Side-chain substitutions in a nanobody directed at a Tannerella HicB family protein

A surface that mixes aromatic rings, glycine-rich strand and a partly polar helix poses several chemical problems at once. The rings offer area to bury, the glycines offer little but backbone, and polar side chains need new partners if they lose their water. The target, a HicB family protein from Tannerella, presented such a surface to a nanobody (VHH) binder. All structures and binding effects described here were computed, and none of the nanobodies was made or assayed.

Target sequence: MTQIEIILERSKDFWWAYSTNVEGINGGGETEEAARREVLQCIELQKELGNLSAHETYKPVFHYAAVELCAY

Starting nanobody: EVQLVESGGGVVQPGGSLRLSCAASGFISRSYILSWVRQAPGKGPEWVSSINLITDSTLYADSVKGRFTISRDNSKNTLYLQMNSLRPEDTALYYCAKEKVGRGGYDYSSQGTLVTVSS

In silico complex, binder last:
């Protein structure tokens, strides 16, 4: 089982989800749930594209950004 | 490394339209998010719109929803921003960026293209 580290970050108008250890694993949405869903979709699509192994189990591990940044 | 080149800026009257282009000089993996970001004189960068090249999802800042449309043409390796109903507050230097990592983590490749909205 391979862990994919994902940061959830609240911005002024939306949420971002992005991996810190696997390139190309990203998502976003107007809600936290939408951002989570898109990053999970992204993992599955990357398996279909051959960039991640289709035979391996990947465990997404979500973290909230440690420091809240004010919108600029 | 992929270079991004913006074009299409100019001077328009309020209510006008412009279409910005962002051409990539090389291969862009579908694993990237592409964004438009703008910076008005004397202000910090402001995110405008993004498209996820894997899922084709689009997102817009509330300030531009309903007026701006992000799109792409993979055959030309080009990102577009269609800007309608332009307002003076849309005046800014517009640039495209790849891979979003928080609000300050965009990978900028050029100086951008200037949009001026004034009477």

Residues were numbered sequentially along each chain, without an antibody scheme. A script chose the mutations, and each mutant was compared with the template, meaning the best design up to that point. Mutated positions always belonged to the binder.

The first mutant carried N52S in the second complementarity-determining region (CDR2). The starting design had no reliable placement on the target, so N52 had no assignable partners. The mutant was a poorer predicted binder. It could not be placed either, which left the cause unknown.

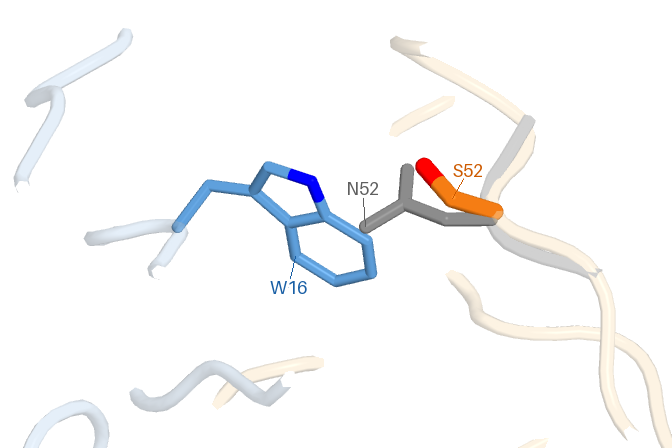
N52S near target W16, with the old binder laid onto the new pose and the old side chain gray, the new one orange and the target residue blue. Each close-up shows one of several predicted models, with close polar atoms joined by dashes; the text counts only contacts that most of the models share.

N52Q and T55V together lengthened an amide and replaced a hydroxyl with a methyl in CDR2, at positions with no known contacts. Predicted affinity was lower. The pose remained uncertain, and the two effects could not be separated.

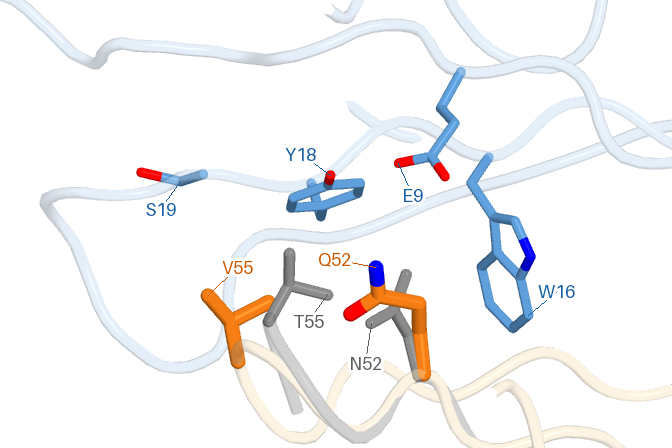
N52Q and T55V with target E9, W16, Y18 and S19, the old binder laid onto the new pose.

R30L exchanged a charged CDR1 residue, also without defined partners, for a hydrophobic one. This mutant was expected to be a weaker binder, and it yielded no dependable structure to explain why.

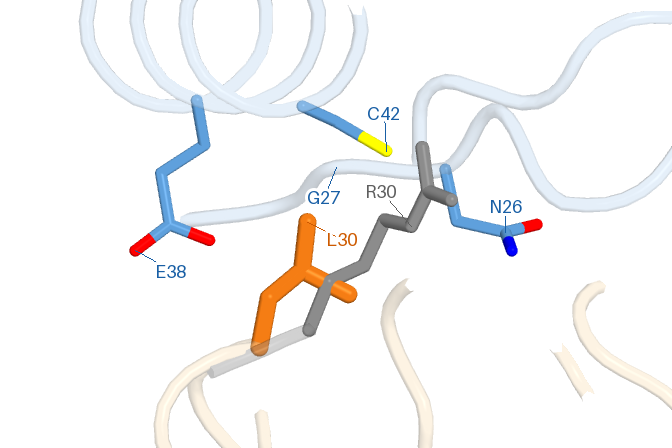
R30L with target N26, G27, E38 and C42, the old binder laid onto the new pose.

N52D turned the amide of the still unplaced N52 into a carboxylate of similar shape. By the model, the mutant was less likely to bind. Its contacts were again unresolved.

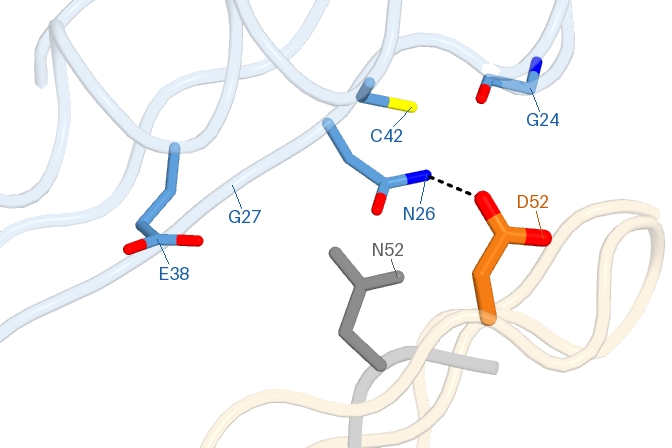
N52D with target G24, N26, G27, E38 and C42.

I54L moved the branch point of a CDR2 side chain whose contacts were unknown. The result was a better predicted binder, which became the template. The nanobody now adopted a defined pose, with L54 against C42, L45 and Q46 of the target helix. Leucine, branching farther from the backbone, probably fitted this partly nonpolar patch more closely.

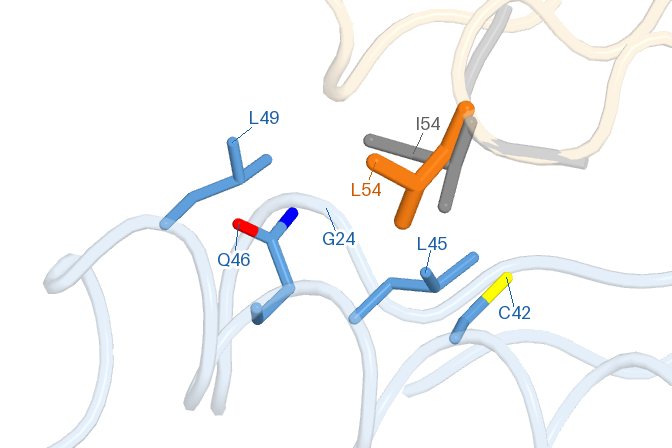
I54L with target G24, C42, L45, Q46 and L49.

S57D and G102A were introduced together. S57 in CDR2 had hydrogen-bonded to target E38, while G102 in CDR3 had only grazed target E9 and Y18. Predicted affinity was far lower, and the pose became uncertain. A carboxylate in place of the hydroxyl could have repelled E38, although the loss of a flexible glycine may also have contributed.

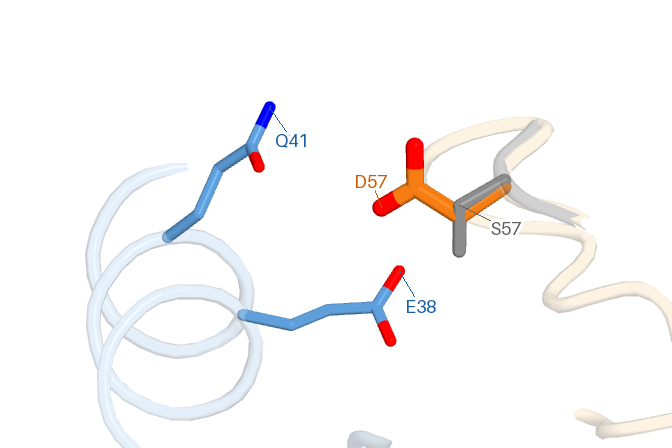
S57D with target E38 and Q41, the mutant laid onto the earlier design's pose.

L54V shortened the side chain that rested on target C42, L45 and Q46. The mutant was a poorer predicted binder and had no settled placement. Valine presumably lacked the reach to cover the helix patch.

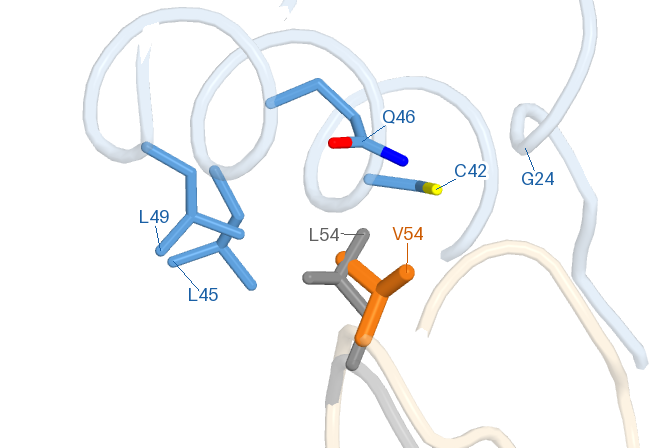
L54V with target G24, C42, L45, Q46 and L49.

Y106R replaced a CDR3 tyrosine that had made no consistent contact with the target. Predicted affinity was higher, and the mutation joined I54L in the template. R106 lay against the target's terminal Y72, as did binder framework residues V37 and W47, and binder K100 met target E23. Arginine can stack on aromatic rings, so it may have helped to seat the end of the target chain.

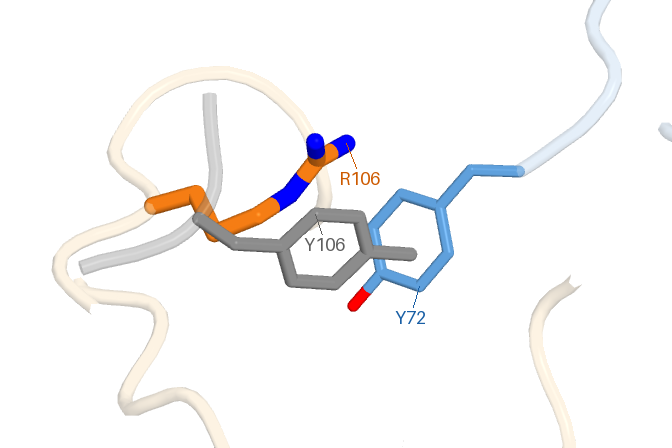
Y106R with target Y72.

N52Y placed a large ring where asparagine had hydrogen-bonded both to the backbone of target N26 and to target E38. The mutant was expected to be a much weaker binder. No reliable pose remained, suggesting that tyrosine could neither fit between strand and helix nor reproduce the two bonds.

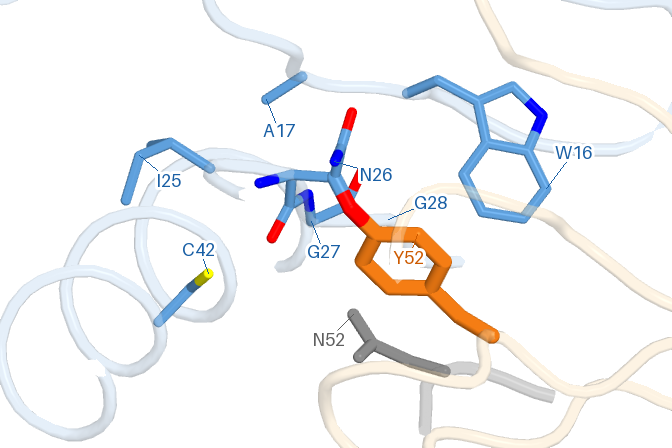
N52Y with target W16, A17, I25, N26, G27, G28 and C42.

K100D reversed the charge of the CDR3 residue lying against target E23. Predicted affinity was essentially unchanged, and the template kept K100. D100 only brushed target N26, while binder I33 took over from W47 and L59 in contacting target W16. The lysine's proximity to E23 had apparently contributed little.

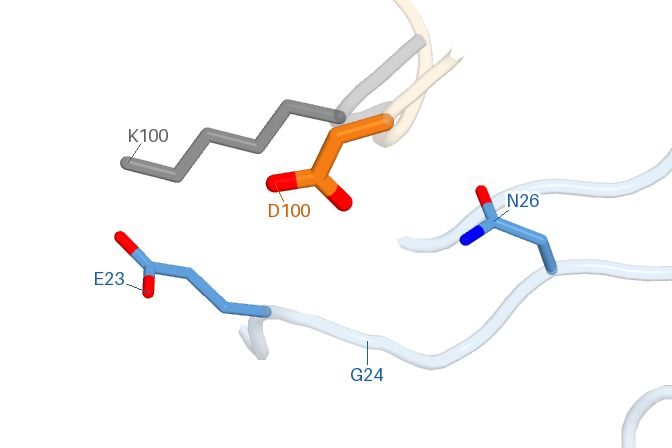
K100D with target E23, G24 and N26.

N52S was then made in the current template, where the asparagine bridged the target's N26 backbone and E38. The model made this mutant far less likely to bind and could not place it with confidence. A single short hydroxyl was probably unable to span both partners.

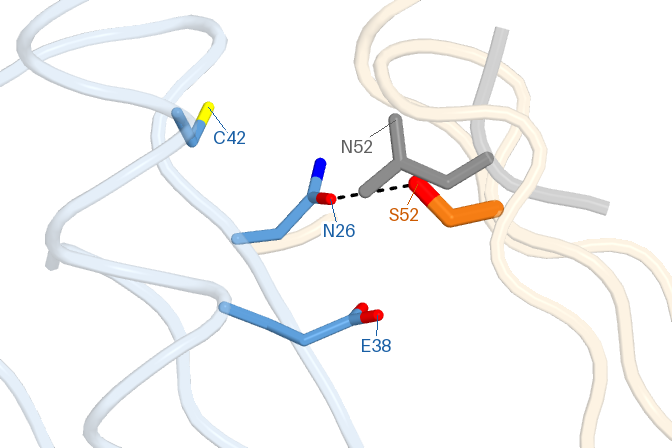
N52S with target N26, E38 and C42.

L54P put a cyclic residue in place of the leucine contacting target C42, L45 and Q46. It gave a far poorer predicted binder with no defined pose. Proline would have shortened the reach toward the helix and may also have distorted CDR2.

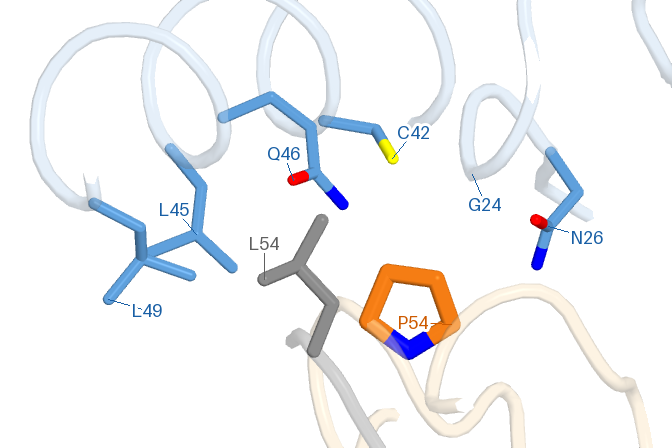
L54P with target G24, N26, C42, L45, Q46 and L49.

Another mutant combined L34M and V101L. L34, at the edge of CDR1, had no persistent target contact, and V101 in CDR3 had only skimmed target Y18, S19 and N26. The mutant was expected to be a stronger binder, and both mutations entered the template. M34 still had no regular partner, but L101 packed against target W16, Y18 and N26. Binder S31 gained contact with target G24, and binder I33 with W16 and G27, whereas binder V37 left target Y72, and W47 and L59 left W16. Fuller coverage of the aromatic patch by leucine was a plausible cause, though an indirect effect of M34 could not be excluded.

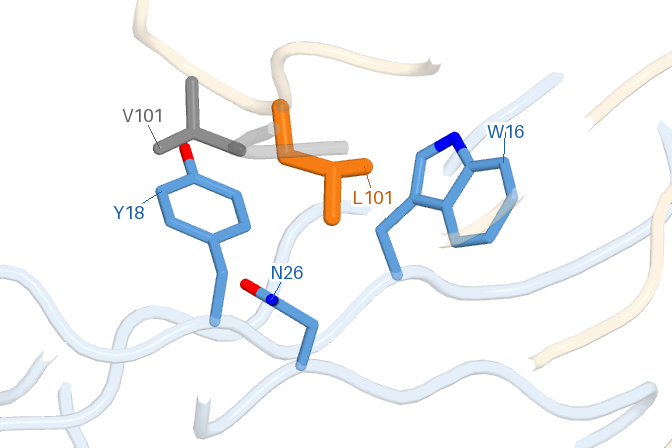
V101L with target W16, Y18 and N26, the old binder laid onto the new pose.

N52H was paired with R103K. N52 had bonded to the target's N26 backbone and E38, and R103 in CDR3 had made marginal contact with target S19. Predicted affinity was lower. H52 bonded to N26, keeping the backbone link, but lay against E38 without a hydrogen bond, and K103 had no lasting contact. Binder E99 and R106 gained hydrogen bonds to target Y72, while binder S31 lost its bond to target Q46 and L54 its contact with C42. A looser hold on the helix may have been responsible, but this mutant alone could not assign it to either mutation.

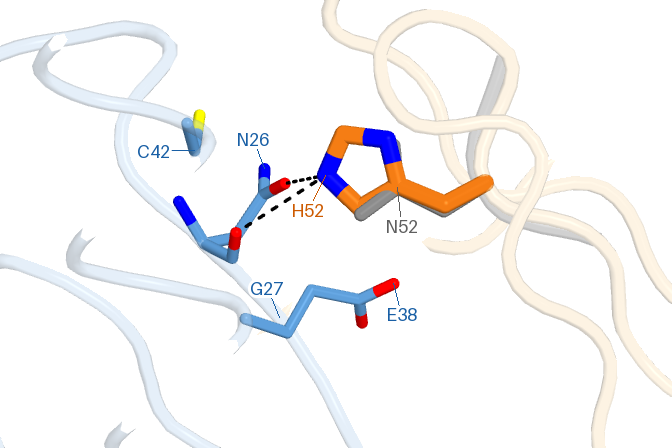
N52H with target N26, G27, E38 and C42.

I33Y enlarged the CDR1 residue that sat on target W16, N26 and G27. By the model, the mutant was much less likely to bind. Y33 kept those contacts and added hydrogen bonds to the target's G28 backbone and E38. However, the pose shifted, breaking the bond from binder N52 to the N26 backbone and separating binder S31 from G24 and L101 from Y18. The ring seemed to make its own bonds at the expense of the surrounding fit.

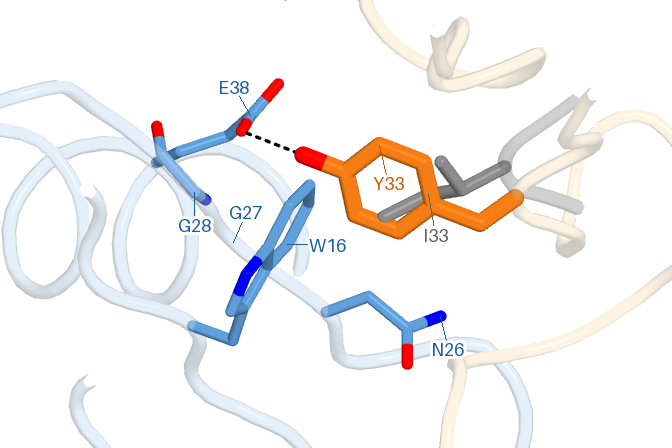
I33Y with target W16, N26, G27, G28 and E38.

L54I restored the starting residue where leucine had covered target C42, L45 and Q46. Predicted affinity was far lower. I54 reached C42 and L45 but not Q46. Binder T55 gained contact with C42, but S31, I33 and E99 lost target G24, G27 and W16, respectively. Since the two residues are isomers, shape probably mattered more here than hydrophobicity.

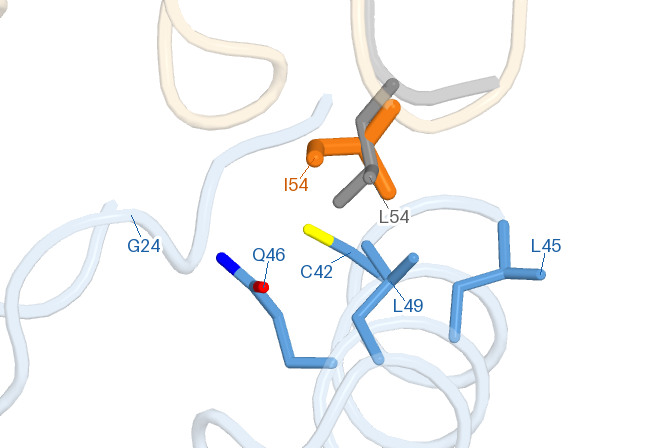
L54I with target G24, C42, L45, Q46 and L49.

N52R and E99D altered both the bridge between target N26 and E38 and a CDR3 glutamate that leaned on target W16. The mutant was a much poorer predicted binder and lacked a trustworthy pose. Arginine may have been too long despite a charge complementary to E38, but its effect was not separated from that of E99D.

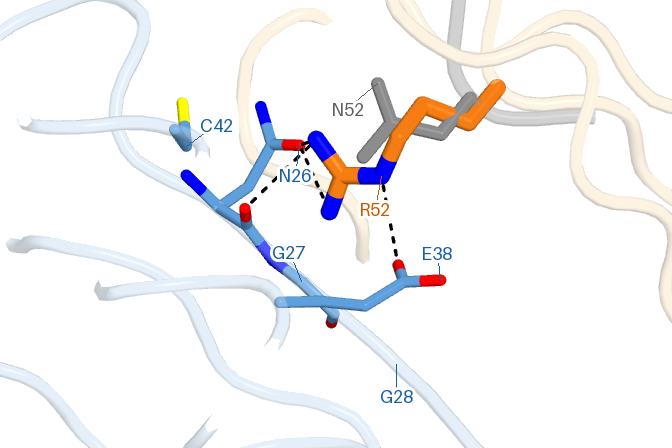
N52R with target N26, G27, G28, E38 and C42.

N52H was also made alone, replacing the amide bonded to the target's N26 backbone and E38. This mutant was expected to be a weaker binder. H52 again bonded to N26 and touched E38 without bonding to it, and the bond from binder S31 to target Q46 again disappeared. Binder E99 traded contact with target W16 for a bond to Y72, while binder V37 reached Y72 and L59 reached W16. Histidine thus lowered predicted affinity without R103K, probably through the two lost hydrogen bonds to the helix.

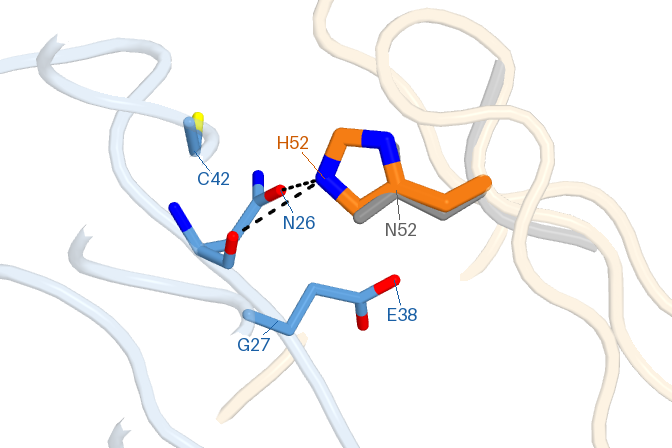
N52H with target N26, G27, E38 and C42.

The best design overall carried L34M, I54L, V101L and Y106R. It was a far better predicted binder than the starting nanobody, and its interface was modelled with moderate confidence.

Final nanobody: EVQLVESGGGVVQPGGSLRLSCAASGFISRSYIMSWVRQAPGKGPEWVSSINLLTDSTLYADSVKGRFTISRDNSKNTLYLQMNSLRPEDTALYYCAKEKLGRGGRDYSSQGTLVTVSS

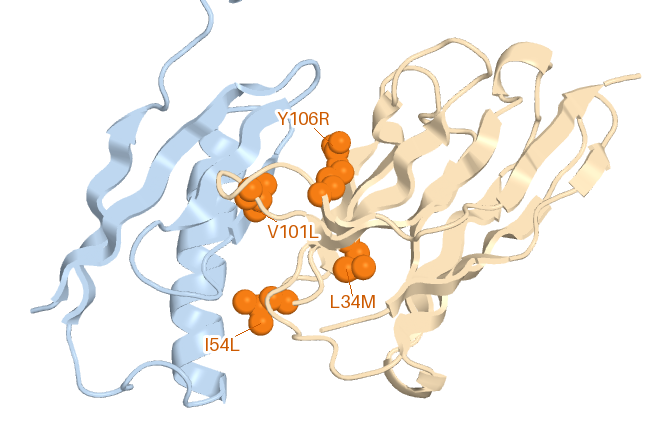
The whole final complex, with the target pale blue, the binder pale orange and the side chains that differ from the start as orange spheres.

Taken together, the predictions favored a binder with compact polar groups around target E38 and well-fitted aliphatic groups nearby. Asparagine at binder position 52 linked E38 to the N26 backbone and outperformed every replacement tried, while the hydroxyl-bearing T55 and S57 also bonded to E38. Position 54 called for leucine against target C42, L45 and Q46. On the strands, the favored design used I33 over target W16, N26 and G27, and L101, introduced together with M34, over W16, Y18 and N26. Binder S31 bonded to target N26 and Q46, W47 and L59 covered target F14, and K65 formed a salt bridge with target E30, although none of these four was varied. Arginine was preferred to tyrosine at 106, but its contact with target Y72 was not a steady feature of the final interface. The predictions argued against shrinking, enlarging or charging residue 52, against β-branched residues or proline at 54, against tyrosine at 33 and, less certainly, against an acid at 57 beside E38.